The target is the toluene tolerance protein from Campylobacterota.

Target sequence: MIKKLLTLLLLSGIFAHAIEEQNIKTVMDTRVSKILSILKNSSLSQTQKEQQSIVLIDDVFDYNTMSQISLGRQWTTLSAGEKAQFIKAFERKIKYSYLDKLRLYNNQKVILGNSKKIKPNRIVFDAQVIGTDDTYKVEYLFYKNTTNNQWYIYDVVLVGVSIIQTYRNQFAEFLKTKSITELTKSL

Starting minibinder sequence: LDEYFKALKKAIKKIEKKFGKKYEKVMYYYAYGGDDDDDFDDDDEDYNKIMKAVSKAARKANKKFFGN

Computed backbone of the complex, before any changes:
Amino acid sequence: MIKKLLTLLLLSGIFAHAIEEQNIKTVMDTRVSKILSILKNSSLSQTQKEQQSIVLIDDVFDYNTMSQISLGRQWTTLSAGEKAQFIKAFERKIKYSYLDKLRLYNNQKVILGNSKKIKPNRIVFDAQVIGTDDTYKVEYLFYKNTTNNQWYIYDVVLVGVSIIQTYRNQFAEFLKTKSITELTKSL
Amino acid sequence: LDEYFKALKKAIKKIEKKFGKKYEKVMYYYAYGGDDDDDFDDDDEDYNKIMKAVSKAARKANKKFFGN
Repeated sequence: MIKKLLTLLLLSGIFAHAIEEQNIKTVMDTRVSKILSILKNSSLSQTQKEQQSIVLIDDVFDYNTMSQISLGRQWTTLSAGEKAQFIKAFERKIKYSYLDKLRLYNNQKVILGNSKKIKPNRIVFDAQVIGTDDTYKVEYLFYKNTTNNQWYIYDVVLVGVSIIQTYRNQFAEFLKTKSITELTKSL
Repeated sequence: LDEYFKALKKAIKKIEKKFGKKYEKVMYYYAYGGDDDDDFDDDDEDYNKIMKAVSKAARKANKKFFGN
């Protein structure tokens, strides 16, 4: 009985693949360095740069959690179908927004910082984009997913502006007079 | 990219100056501590004013540099 219980825990595989707090810096260093190398590669078309960069982001962004936060308490009122449609639309919105900013990249230097635990389940990883006259702070907000004990990005803060909280404000205003179906279509 | 971040930073500084300590508290709460506390309230008047201003500034910068 005890062996069968231990075997079931091992077959879940969750603890073998968890991203530990100490691995966040390494993962971010690797992802950002690879993205910058892609953007600087003059042999790649813009389409190739975008396609390759998106792959490196998809496995560290939690679009489901970003979608939930963006709708706040309205999330719990949605059917499973409405949730699925909204997540799909919002993921596409976030990806296009990211690609828009990549198109403006012009060899700016990026200095990666460190992780800082602000709560047991919240970590902030900071970076700086070095501009011509100023530096611009970018913060990646991580949470610990209790299902698989891995850390994921649930928000990005650009020069003090939370991307997800900005959408939350916009969506709350939209939903005062319109439906979730109309919101999803508008994305 | 420099000009996009510069425009966003300039707009955010104006909002920060207008709202003072309330801006810092709202942004800290929702960026770093949101949903840890049942006190989060979409009806909070300071939150709504500040986030509406921030959202407008972000949309304006995005429209200027990326279109819609």

All structures and outcomes here are computed predictions about the binding interface, not measurements.

The first mutant carries V54E, in the binder's third helix, where valine rests against target V161. Predicted affinity for the target is maintained. The glutamate keeps that contact and hydrogen bonds to the backbone of target V161 and S162, perhaps just repaying the cost of taking a charge out of water. The starting design remains the template, the best design so far, on which each mutant is built.

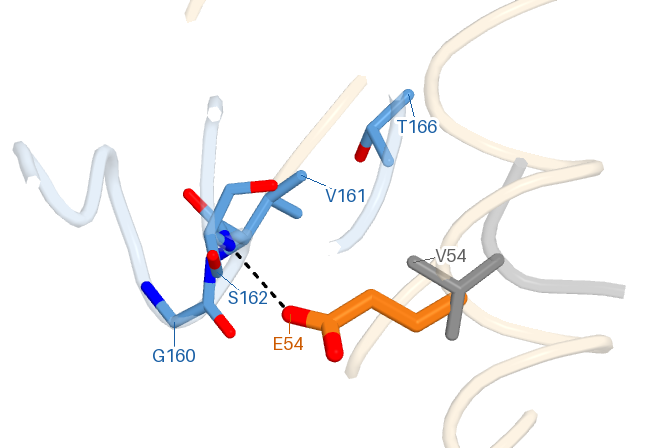
V54E beside target G160, V161, S162 and T166, with the old side chain gray, the new one orange and target residues blue. The close-ups each come from a single predicted structure, whose polar contacts are dashed; the text follows the consensus of the predictions, so the two can differ.

Next comes K9I/Y23F/F65W. In the binder's first helix, K9 forms a salt bridge with target D134 and leans on Y136, while binder Y23 and F65 graze target G160 and L104, respectively. Predicted binding worsens, so the template stays. I9 meets target Y136 and V159, but neither new ring finds a steady partner. The lost salt bridge is a plausible cause, though no swap is isolated.

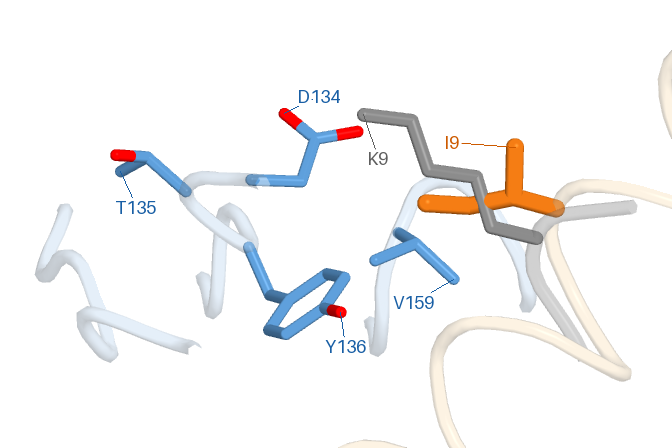
K9I with target D134, T135, Y136 and V159.

F65D replaces the third-helix ring that grazes target L104. Against the target, this makes for a worse predicted binder and is dropped. The aspartate actually sits more firmly against L104, so the contacts do not explain the result. Phenylalanine may instead help support the binder's own fold.

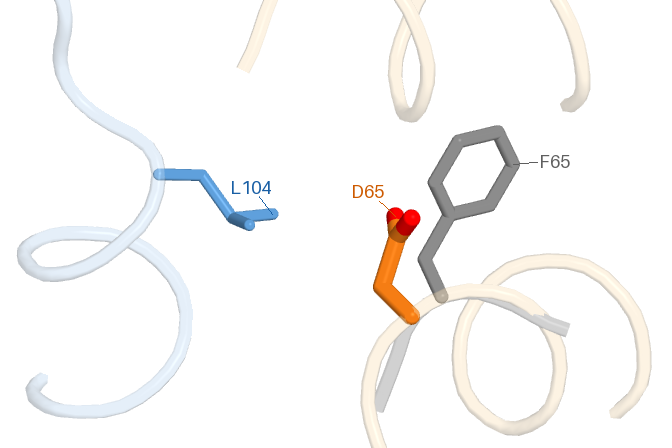
F65D beside target L104.

In L1T/Y32H/D38E, the original L1 touches target L104, Y105 and Q108, bonding backbone to backbone with L104. Binder Y32 lies on target I118 and V124 and hydrogen bonds to E139, while binder D38 skims target R73. With these swaps, the binder is expected to grip about the same, and the template is unchanged. T1 makes only faint contacts, H32 retains target I118, and E38 has no steady partner, suggesting some tolerance at these positions.

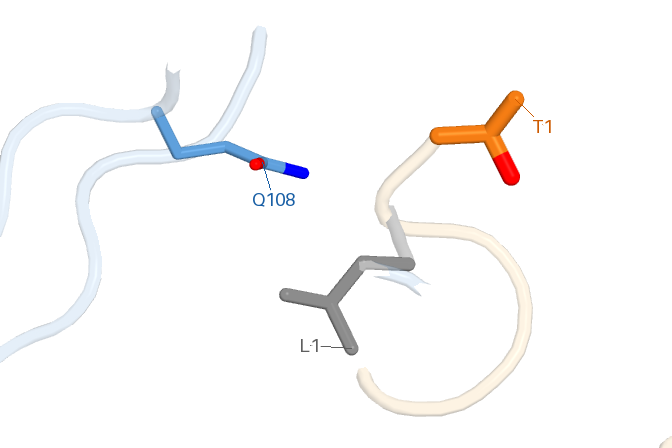
L1T near target Q108, with the old binder laid onto the new pose.

M51K changes a third-helix methionine lying against target Q165. When introduced into this binder, it has essentially no effect on modelled binding and is not kept. A backbone hydrogen bond with target N169 replaces the old contact, apparently an even trade.

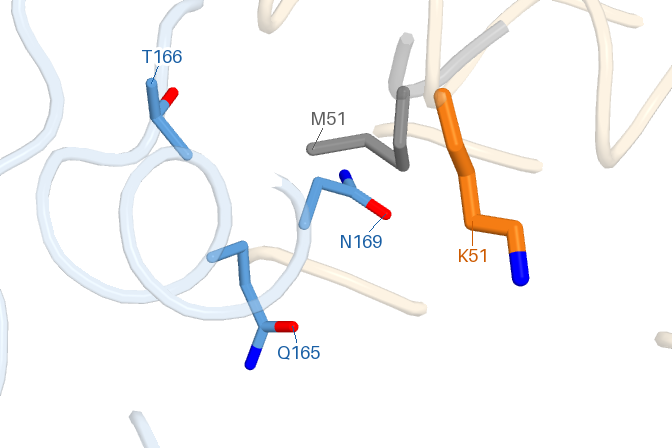
M51K with target Q165, T166 and N169.

The mutant L8A/Y47L/K52Q alters a first-helix leucine nestled against target V159 and V161, plus third-helix residues that brush target Q165 and N169. Predicted affinity worsens, and the swaps are discarded. A8 scarcely reaches target V159, L47 has no steady contact, and Q52 stays peripheral. Alanine probably covers the hydrophobic valines too poorly, though the other swaps may contribute.

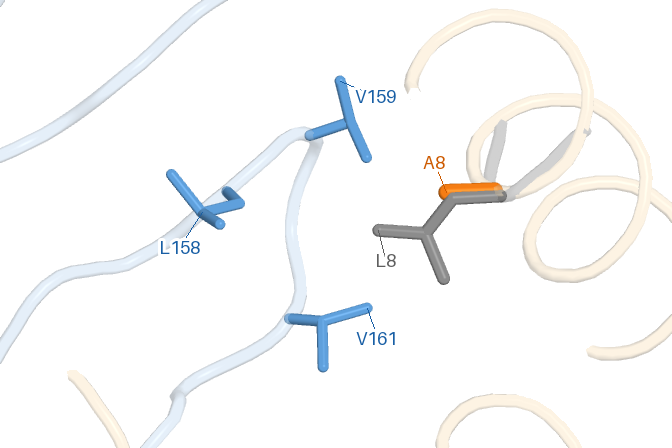
L8A with target L158, V159 and V161.

L1Y puts a ring at the binder's tip, where leucine meets target L104, Y105 and Q108. Computed binding with L1Y worsens, so leucine stays. Tyrosine touches the same residues but loses the backbone bond to target L104. The T1 mutant lost that bond without an overall penalty, so the ring's bulk may be the greater problem.

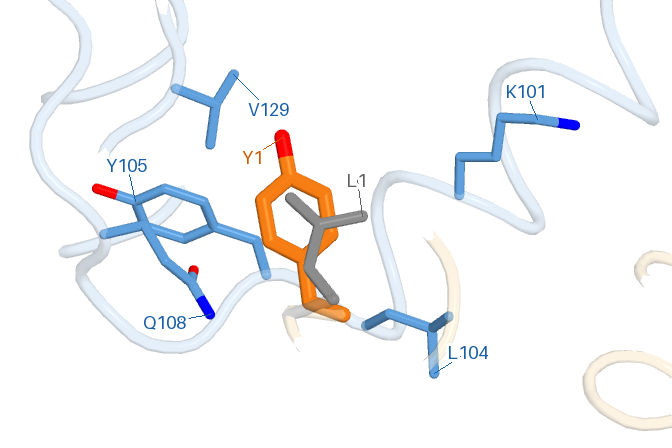
L1Y among target K101, L104, Y105, Q108 and V129.

D2N removes the charge from a first-helix residue that touches target G131 and hydrogen bonds to T132. Against the target, it makes for an essentially unchanged binder in the prediction, and the template stands. Asparagine loses those bonds and only brushes its neighbors, suggesting that the bonds add little.

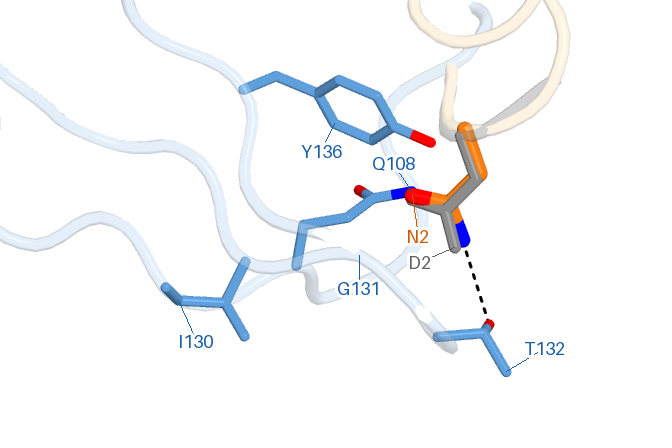
D2N with target Q108, I130, G131, T132 and Y136.

D35Q lies in the binder's acidic loop, where the aspartate has no lasting target contact. With D35Q, the binder is predicted to grip the target better, and this mutant becomes the template. Glutamine settles against target I69, while binder K9, Y23 and A31 gain backbone-mediated hydrogen bonds with target T135, G160 and Y154, respectively. A longer, uncharged side chain likely suits the nonpolar isoleucine, and it may also ease repulsion within the loop.

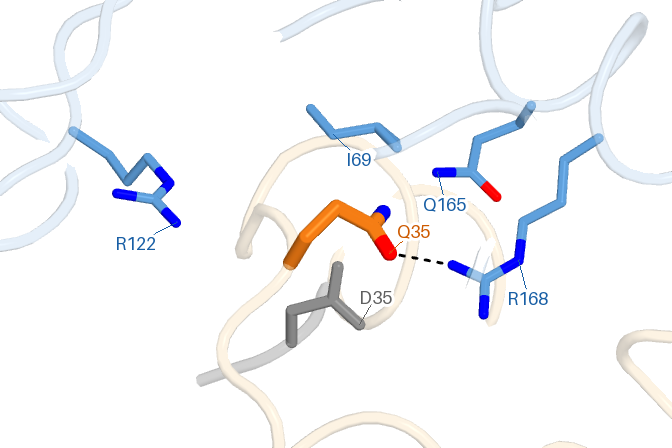
D35Q with target I69, R122, Q165 and R168.

Y30H alters a second-helix residue that shares a backbone hydrogen bond with target Q165. Introduced into the new template, it impairs predicted binding and is set aside. Histidine touches target S162 and Q165 and bonds to the S162 backbone, but the new bonds from binder Y23 and A31 vanish, as does the salt bridge from binder D36 to target K119. The local gain seems to come at the expense of the surrounding fit.

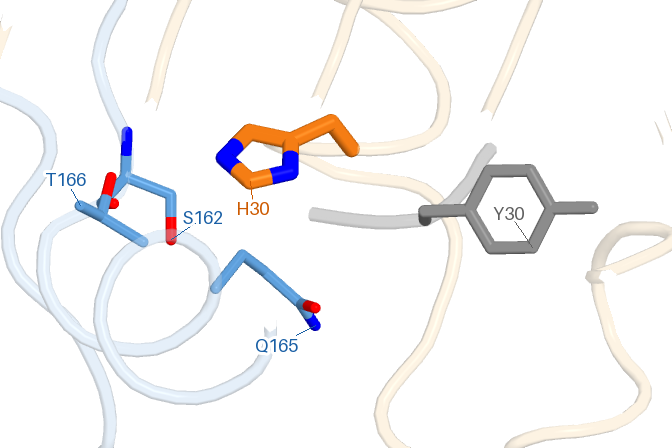
Y30H beside target S162, Q165 and T166.

A31R/N62E/F66L spans the second and third helices. Binder A31 bonds through its backbone to target Y154, binder N62 has no steady partner, and binder F66 covers target D100 and L104. Modelled affinity falls, leaving the template in place. R31 bonds to the backbone of target G160, E62 pairs with target K101, and L66 keeps the ring's partners. Yet the Y154 bond and the bridge to target K119 disappear, so the long arginine may be unsettling its neighbors.

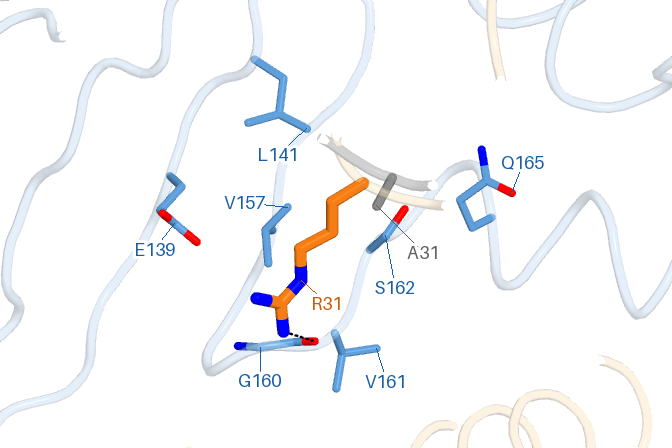
A31R with target E139, L141, V157, G160, V161, S162 and Q165.

In D2N/Y32F/Q35D, the outgoing D2 bonds to target Q108 and T132, and Q35 touches target I69. Binder Y32 bonds to target E139 amid a hydrophobic patch of I118, V124, L141 and V157. Binding is predicted to worsen, and nothing carries forward. F32 stays on the patch but lacks the hydroxyl for E139, N2 keeps a bond to the T132 backbone, and D35 loses I69. Undoing the helpful D35Q is the best-supported explanation.

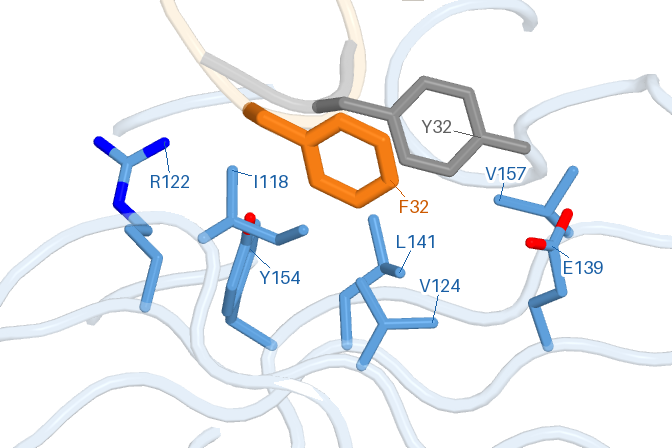
Y32F among target I118, R122, V124, E139, L141, Y154 and V157.

Y32E/F40Y/M51Y changes that same tyrosine, a loop phenylalanine against target Q165 and R168, and the methionine against target Q165 and N169. The combination makes for a worse modelled binder and is dropped. Y40 adds a hydrogen bond to target Q165 and Y51 loses target N169, while E32 only grazes target I118. An acid probably fits poorly on a hydrophobic patch beside the target's own E139.

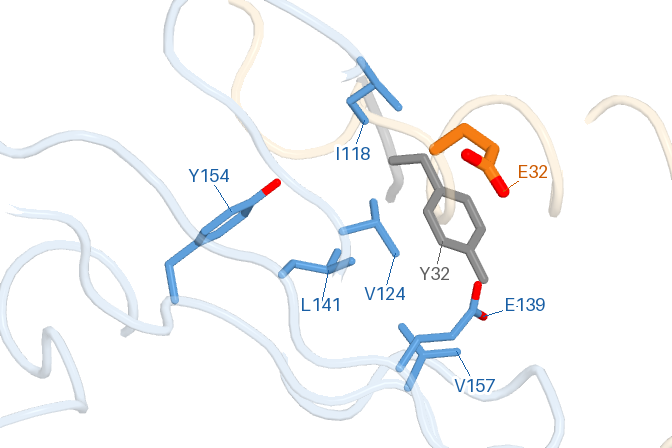
Y32E among target I118, V124, E139, L141, Y154 and V157.

Y28Q/Y30T/F66N exchanges aromatic rings for smaller polar groups. Y28 skims target I118, Y30 bonds with target Q165, and F66 covers target D100 and L104. With these swaps, the expected grip is worse, so the template is retained. Q28 has no steady contact, T30 leans on Q165, and N66 loses L104. Uncovering that target leucine may be costly, though the effects cannot be separated.

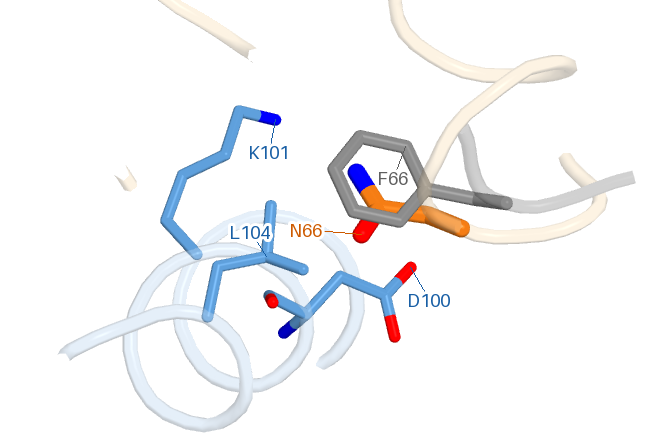
F66N with target D100, K101 and L104.

In D2T/Y29F/A31V, the old D2 bonds to target Q108 and T132, Y29 has no steady partner, and A31 bonds to target Y154. When introduced together, these swaps improve predicted binding, and the mutant becomes the template. T2 fits against target Q108, G131 and Y136, V31 meets target S162, and F29 stays off the interface. Binder F5 and I12 also gain contact with target V138 and G160, respectively. Small branched side chains may seat the helices more snugly, but no single swap can be credited.

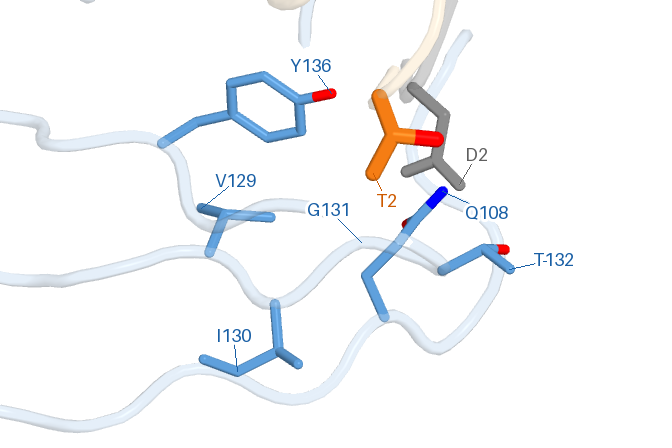
D2T with target Q108, V129, I130, G131, T132 and Y136.

I12W/K52Y/F66W brings in large rings. I12 rests on target G160 and V161, K52 brushes target N169, and F66 covers target D100, K101 and L104. Computed affinity declines, and the swaps are not kept. Y52 and W66 retain the old partners, while W12 shifts to target V159 and G160, and binder L8 also loses target V161. Tryptophan may be too bulky to let the first helix sit against that valine.

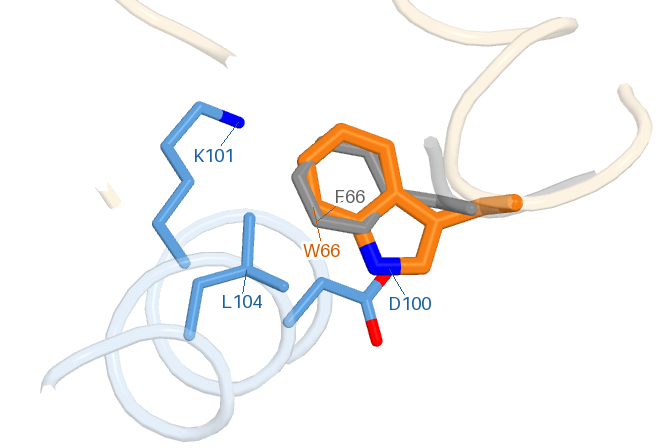
F66W with target D100, K101 and L104.

D42F/S55A/R59K alters the loop and third helix. D42 forms salt bridges with target R73 and R168, S55 touches target N169 and hydrogen bonds to Q170, and R59 lies along target Q170. Predicted binding worsens sharply, and the template stays. F42 finds no steady contact, A55 keeps only N169, K59 scarcely reaches Q170, and binder D43 loses its bridge to target R73. Broken charge pairing likely combines with the loosened contact at Q170.

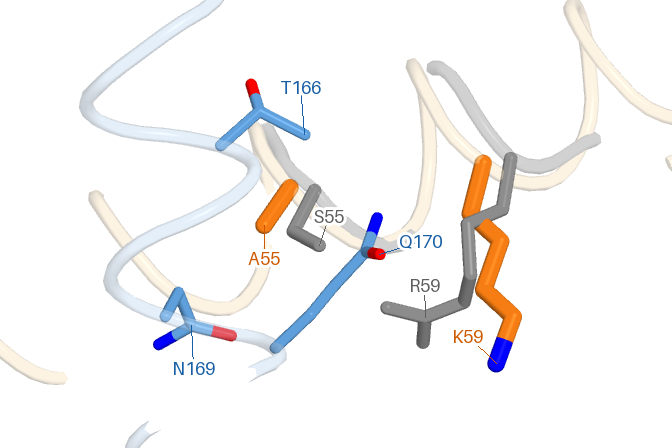
S55A and R59K with target T166, N169 and Q170.

The best design overall carries D2T/Y29F/A31V/D35Q and is predicted to bind far better than the start.

Final sequence: LTEYFKALKKAIKKIEKKFGKKYEKVMYFYVYGGQDDDDFDDDDEDYNKIMKAVSKAARKANKKFFGN

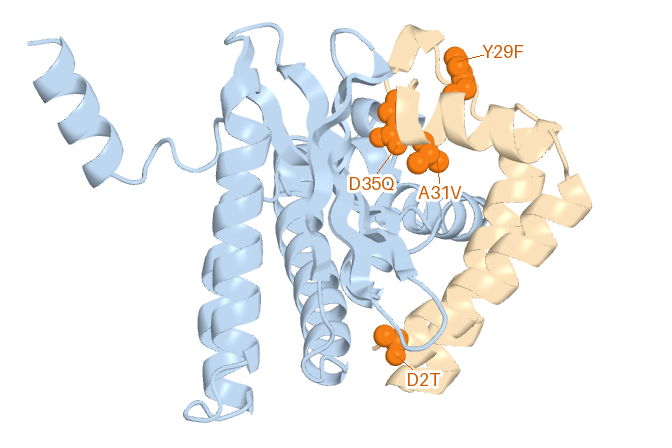
The whole final complex, with the target pale blue, the binder pale orange and side chains that differ from the start as orange spheres.

Against this target, the predictions favor hydrophobic contacts combined with well-placed charges. Binder F5, L8 and I12 cover the target surface around Y136 and L158 to V161, while binder L1, Y4 and F66 surround target L104. An aromatic residue at binder position 32 suits the patch by target E139 and L141. Binder K9 pairs with target D134, and the binder's loop acids D36, D42 and D43 meet target K119, R73 and R168. Binder F40, Y47, S55 and R59 line the target helix from Q165 to Q170.

The clearest single preference is for neutral glutamine over aspartate at binder position 35, while T2, F29 and V31 are favored as a set. The predictions disfavor tyrosine at binder position 1, histidine at 30 and aspartate at 65. Less certainly, because the swaps came in groups, they argue against shrinking binder L8, enlarging I12, placing an acid at 32, making 66 polar, or removing the salt bridges and hydrogen bond made by K9, D42 and S55.